A phenylalanine in a surface loop marked the centre of the binding site on this target, a bacterial DUF429 domain-containing protein. Other aromatic residues lay near it, bordered by arginines and lysines. All structures and binding effects described here were computed, not measured, and may be mistaken.

Target sequence: MVGTGGDSRPPTGYGIVGGVDRFVGVDVGAPRKGFDVAVLEGAEVVEIRSGQDAVDVARVVAAAGAPVAGIDSPAGCAPPGEKSRAGERELAREVCPIFFTPDEEVVRSGHSFYGWMEHGLDLYDLLARSCPGTTCVEVFPSAAWTVIAGPREGRPKPQWSRAALELAGVRGLPARSSQDCRDAAGAALVAQLHHRGLTVDYGGIAVPRRGAVAFPG

Starting minibinder, 67 residues: QNRFSGNITWEDFREDADLLLEAQEAFLRFAETGEFEDDDVDLSGFTPDLSHPQDDFYEFLQAIVDQ

Computed backbone of the complex, before any changes:
């Protein structure tokens, strides 16, 4: 509880001034590329960073006081011996194709194809320790684009993702934003929608509800 | 055993998770070896860089659909 002057109780706000929540989105690439991070306040992208390591991301999440962070990477592996997660199969059927996550033995095998998944899993672990007040949710930006702007239909990914962000009402992205930045912004948008109860869950993967209006007007 | 030789659509990949998994396994094999079992699919311009494997996989699926 926020007290009036002289109150000895700690503030109830998690790093927020003025009561407007901030949401963080993270695009996860191969380890050598690092993380791209976007911070969303209302409909406005107020911060973008590229090439961040996990500690950098944790600092951004903490400084934002984010109640939810959206992470574009698997939050877990398939059950032992399995080649996909049930949520991925459901998402593929209901929304759009997705790369299936194998079990932990395969993900942590040292094979270069899975370095990005390990990179993401390590980020989830660090954020759970460093930012315990932040709920991390798995996001797949192509599912968000599909729900918001319709199936890709051969459009170049930059055109498709930009159309989805514009339709959702997201502002503040640079005119020459990279695809990684747009994916991070999409992840932040889904984190905000998740906080507002406007997503569907596919085994831990948050996707905007069809017909949800992120920013009316 | 050429699952990809017909007219495969995005809806086929949506509706058939086993087909999607087979395409994923073919993608991983192609990225590793340069080999794909269906010569009718044009992969000549496709070079995965693995910075964003989801995007590379999507483009691989698009190449199958475009055949």
């Amino acid at each position: 509880m926020v007290g009036t002057g002289g109150d000895s109780r700690p503030p109830t706000g998690y790093g927020i001034v003025g009561g407007v929540d901030r949401f963080v989105g993270v695009d996860v690439g191969a380890p050598r590329k690092g993380f791209d991070v976007a911070v969303l306040e209302g409909a406005e992208v107020v911060e973008i960073r590229s090439g961040q390591d996990a500690v950098d991301v944790a600092r951004v999440v903490a400084a934002a006081g984010a109640p939810v962070a959206g992470i574009d990477s698997p939050a877990g592996c398939a059950p032992p011996g399995e080649k996909s997660r049930a949520g991925e199969r459901e998402l593929a059927r209901e929304v759009c194709p997705i790369f299936f996550t194998p079990d932990e033995e395969v993900v942590r095998s040292g094979h270069s194809f899975y370095g990005w998944m390990e990179h993401g899993l390590d980020l989830y672990d660090l954020l759970a320790r460093s930012c315990p007040g932040t709920t991390c949710v798995e996001v797949f930006p192509s599912a968000a684009w599909t729900v918001i702007a319709g199936p890709r239909e051969g459009r170049p990914k930059p055109q498709w993702s930009r159309a989805a962000l514009e339709l959702a009402g997201v502002r503040g992205l640079p005119a020459r934003s990279s695809q990684d930045c747009r994916d991070a912004a999409g992840a932040a948008l889904v984190a905000q929608l998740h906080h507002r109860g406007l997503t569907v869950d596919y085994g831990g993967i948050a996707v905007p509800r069809r017909g949800a209006v992120a920013f009316p007007g | 055993q050429n699952r990809f030789s017909g007219n495969i659509t995005w809806e086929d990949f949506r509706e058939d998770a086993d087909l999607l998994l087979e395409a994923q396994e073919a993608f991983l094999r192609f990225a590793e070896t340069g080999e794909f079992e269906d010569d009718d699919v044009d992969l000549s311009g496709f070079t995965p860089d693995l910075s964003h494997p989801q995007d590379d996989f999507y483009e691989f699926l698009q190449a199958i659909v475009d055949q």

Helices 2 and 3 of the binder met at that phenylalanine, the target's F99, while helix 1 reached its P97 and R93. Each design was made from, and compared with, the best one so far, called the template. Mutations always refer to the binder.

## Position 53, valine

Making P53V raised predicted binding, and this design became the template. In helix 3, proline had touched the target's W116. Valine kept that contact and also reached F99, so its branched side chain probably fitted better between the aromatic rings.

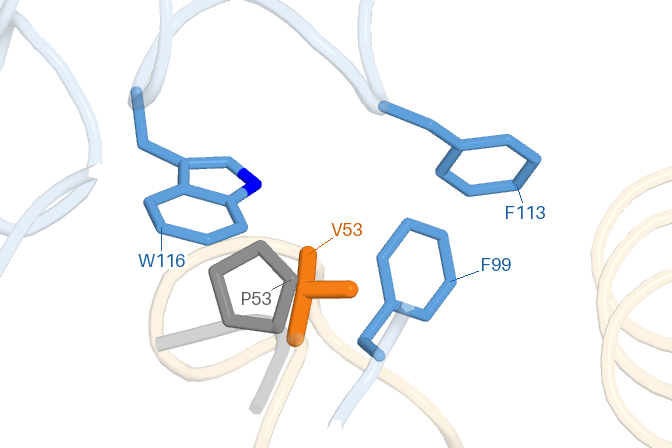
P53V beside the target's F99, F113 and W116, with the old side chain gray, the new one orange and target residues blue. Only one of the repeated predictions is pictured each time, with dashes for its possible hydrogen bonds; the discussion ignores those that don't recur across predictions.

## Position 17, proline

After A17P, predicted affinity was about the same. Alanine in helix 2 had rested against the target's R89, and proline touched R93 as well. The added contact brought no evident benefit, and alanine stayed.

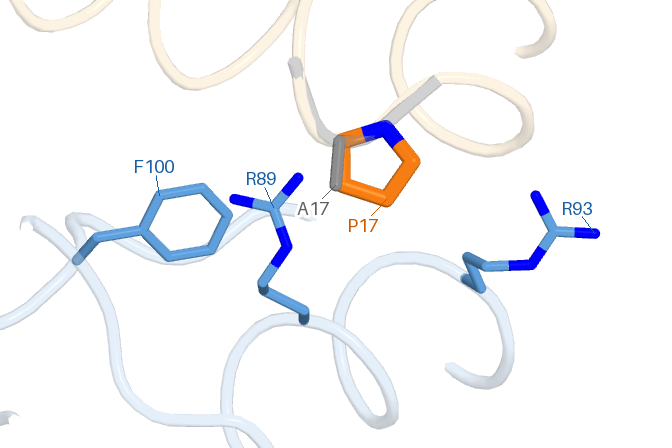
A17P with the target's R89, R93 and F100.

## Position 14, methionine

The verdict on R14M was essentially unchanged predicted binding. Arginine in helix 1 had lain against the target's R93 and hydrogen-bonded to its backbone. Methionine lay along V95, C96 and P97, with a hydrogen bond to R93 running between the two backbones. The binder's E15 lost its salt bridge to R93, so gains and losses may have cancelled. Arginine was retained.

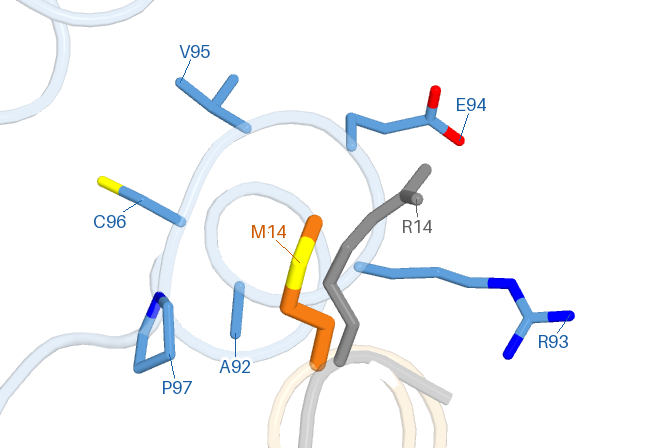
R14M along the target's A92 to P97.

## Position 25, glycine

E25G roughly matched the template in predicted binding and was not adopted. Glycine gave up a salt bridge from helix 2 to the target's K83, and small contacts shifted elsewhere. Exposed ion pairs compete with water, which may be why this one seemed dispensable.

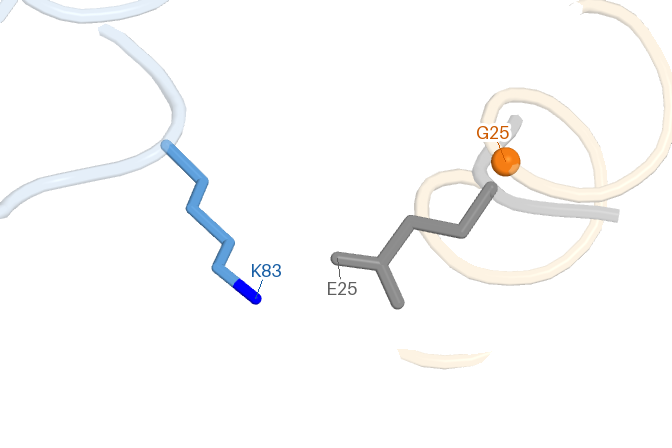
E25G near the target's K83.

## Position 24, glutamate

Q24E counted as a loss for predicted binding. Glutamine in helix 2 lay against the target's F99 and F100 and hydrogen-bonded to the F100 backbone. Glutamate showed the same contacts, so these did not explain the decline. Sheltering a negative charge beside aromatic rings may have been costly.

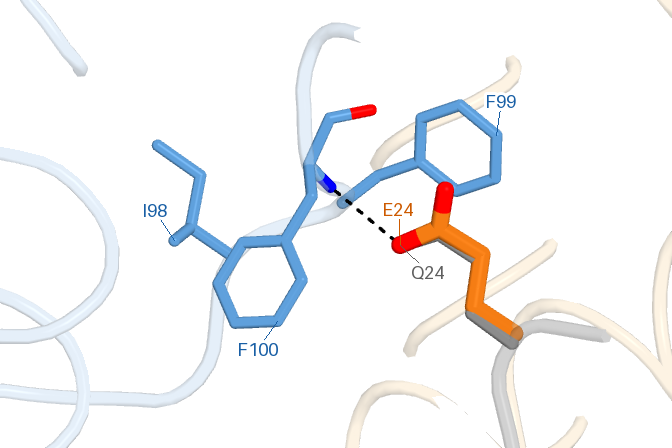
Q24E with the target's I98, F99 and F100.

## Position 24, tryptophan

On this prediction, Q24W made binding far weaker. The complex could no longer be placed reliably, leaving no trustworthy contacts to compare. The large indole probably did not fit where glutamine had met F99 and F100. Together, the two mutations suggested a need for a neutral, modestly sized polar group, and glutamine remained.

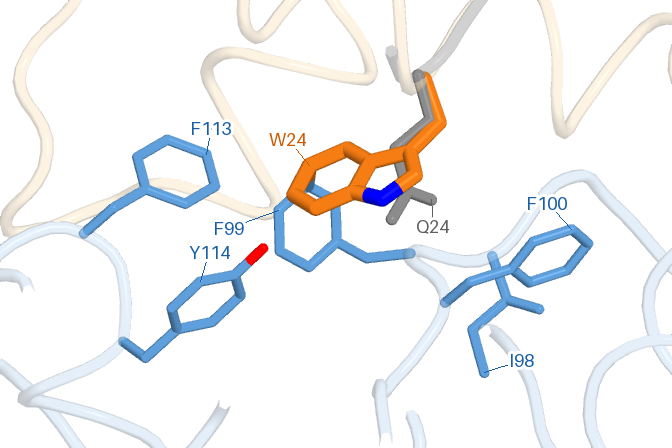
Q24W among the target's I98, F99, F100, F113 and Y114.

## Position 57, arginine

Making F57R sharply lowered predicted binding. Phenylalanine in helix 3 had nestled against the target's I98 and F99, whereas arginine found no stable partner. The binder shifted, with F27 leaving the target's F99 and both A31 and L50 leaving F113. The ring, which was kept, appeared to be a hydrophobic anchor for the wider interface.

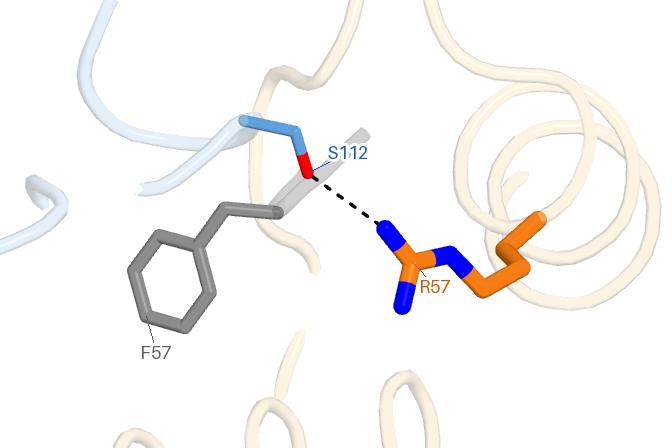
F57R near the target's S112, with the old binder laid onto the new pose.

## Position 54, asparagine

After Q54N, modelled affinity was little changed. Glutamine in helix 3 hydrogen-bonded to the target's F99 backbone and touched F99, W116 and F140. The shorter asparagine lost W116 but preserved the rest, suggesting that either amide could serve. The template kept glutamine.

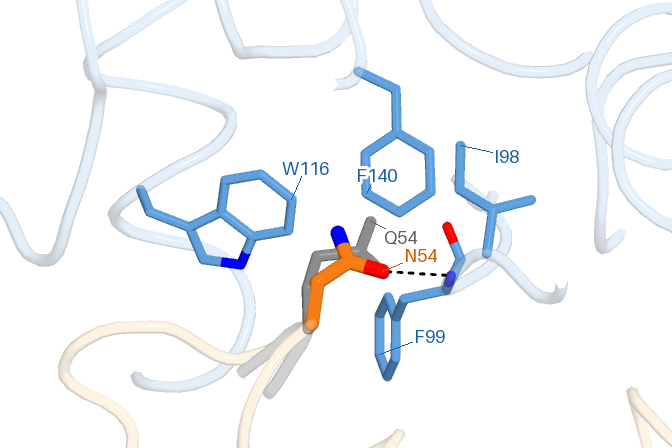
Q54N with the target's I98, F99, W116 and F140.

## Position 54, tyrosine

The result for Q54Y was poorer predicted binding, and it was set aside. Like asparagine, tyrosine touched the target's F99 and F140 without W116, but it also lost the backbone hydrogen bond. That comparison pointed to the bond as the important feature, although the ring's bulk may have contributed.

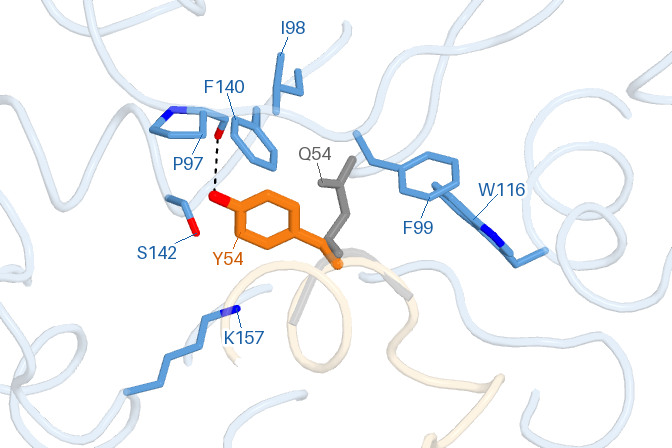
Q54Y among target residues including F99, W116 and F140.

## Position 15, arginine

E15R stood about level with the template in predicted binding and was not carried forward. The charge reversal in helix 1 removed a salt bridge to the target's R93, while the binder's R14 traded side-chain contact with R93 for P97. Arginine made no lasting contact and presumably escaped repulsion by facing solvent.

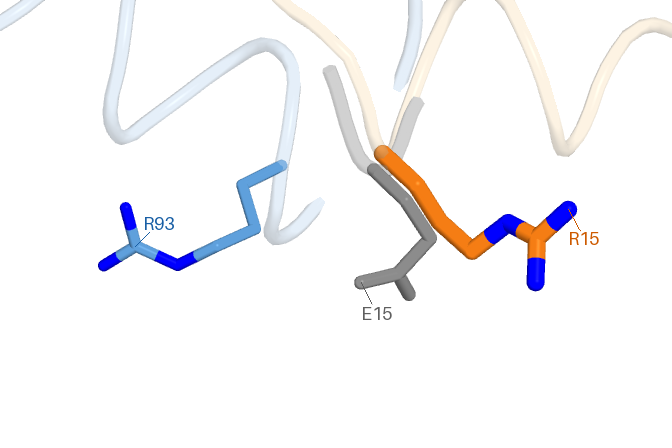
E15R near the target's R93.

## Position 20, tyrosine

L20Y amounted to a setback for predicted binding. Leucine in helix 2 had touched the target's P97 and F100. Tyrosine kept F100, exchanged P97 for A92 and hydrogen-bonded to the I98 backbone, while the binder's A17 lost R89. The new bond apparently did not repay the cost of accommodating a larger ring, so leucine stayed.

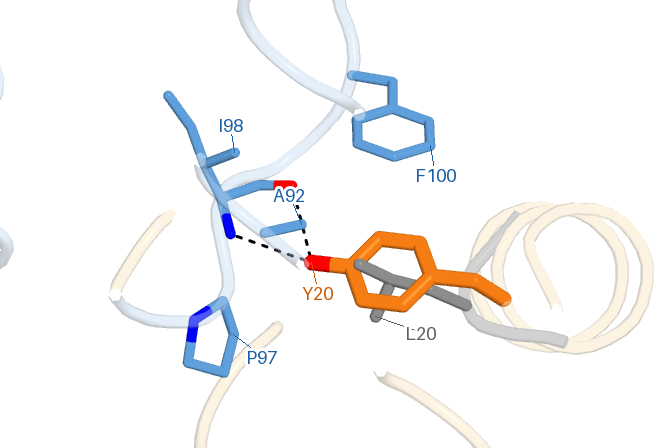
L20Y with the target's A92, P97, I98 and F100.

## Position 59, arginine

By this calculation, E59R made binding no different to speak of, and glutamate was kept. Its salt bridge from helix 3 to the target's R152 disappeared, and arginine found no steady replacement. The binder's D55 switched its own salt bridge from K157 to R152, perhaps cushioning the loss.

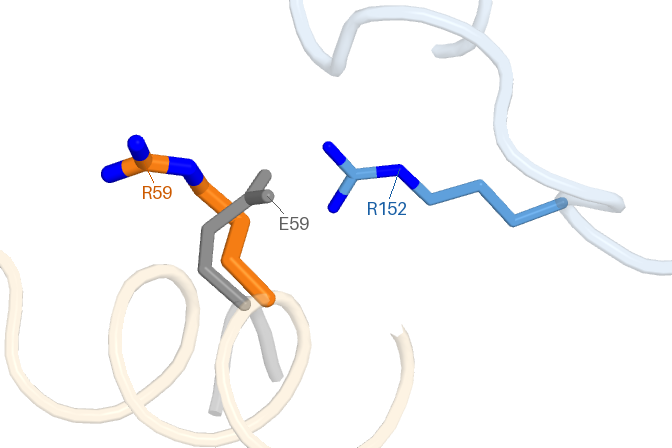
E59R near the target's R152.

## Position 50, proline

Introducing L50P increased predicted binding, and this design, still carrying V53, became the template. Leucine in the loop before helix 3 had touched the target's F113. Proline touched both F113 and S112, and the binder's P48 also came against F113. Proline restricts backbone motion and may have held the loop in a shape suited to that ring.

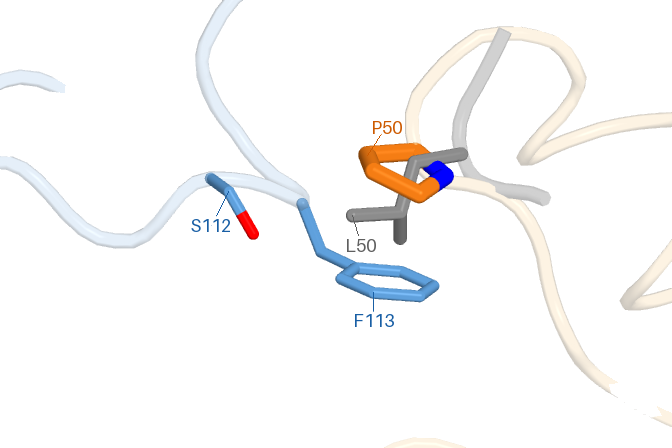
L50P beside the target's S112 and F113.

## Position 59, histidine

After E59H, predicted affinity stayed about the same, and the template stood. Histidine only grazed the target's R152 where glutamate had formed a salt bridge, and the binder's D55 again moved from K157 to R152. As with arginine, a nearby acid seemed able to stand in.

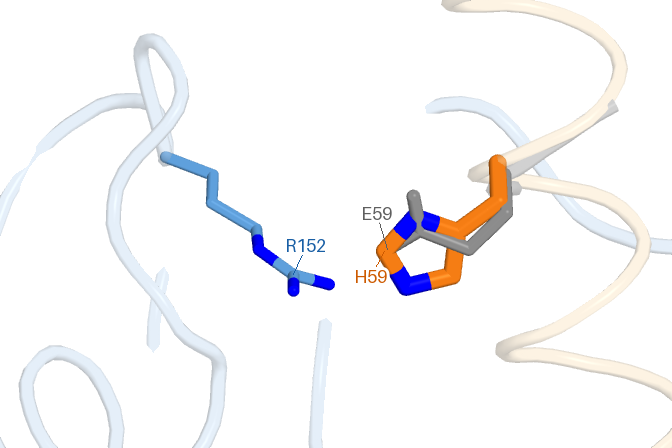
E59H near the target's R152.

## Position 31, isoleucine

The outcome of A31I was weaker predicted binding, so alanine was retained. Both side chains touched the target's F113 from helix 2. With isoleucine, however, the binder's P48 and P50 left F113, and P50 also left S112. The extra bulk probably crowded out the loop, and new contacts from the binder's E32 and S51 did not compensate.

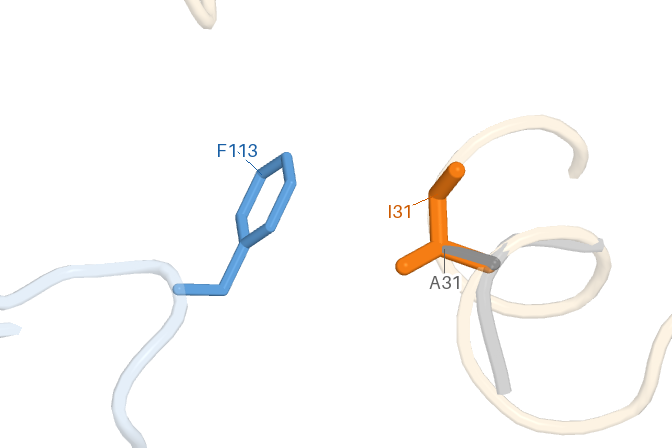
A31I beside the target's F113.

## What the target favored

The best design combined P53V and L50P. It was predicted to bind far better than the start, with a confidently modelled interface.

Final sequence: QNRFSGNITWEDFREDADLLLEAQEAFLRFAETGEFEDDDVDLSGFTPDPSHVQDDFYEFLQAIVDQ

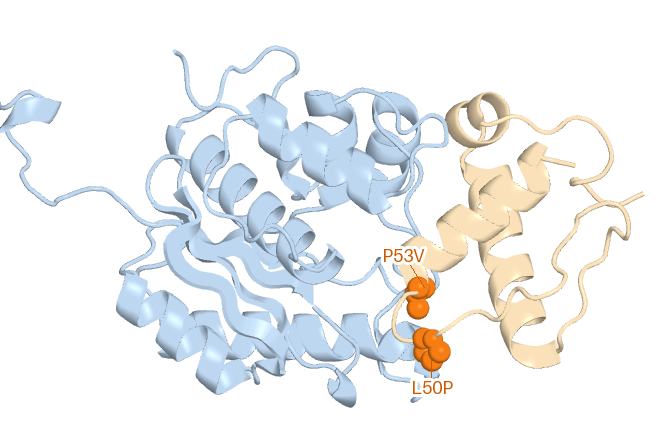
The final complex, with the target pale blue, the binder pale orange and the side chains that differed from the start as orange spheres.

The predictions favored close nonpolar contact around the target's F99 and F113. On the binder, this meant an aromatic anchor at 57, valine at 53, proline at 50 and a small residue at 31 that left room for the loop. Leucine was preferred to tyrosine at 20, beside the target's F100. F27 and L28 also covered F99 and F113 but were never varied.

Within that patch, the predictions favored neutral amides able to hydrogen-bond to the target's backbone: glutamine at 24, and glutamine or asparagine at 54. The peripheral salt bridges from binder positions 15, 25 and 59 each appeared expendable. The changes to avoid were charge at 24 or 57 and added bulk at 20, 24, 31 or 54.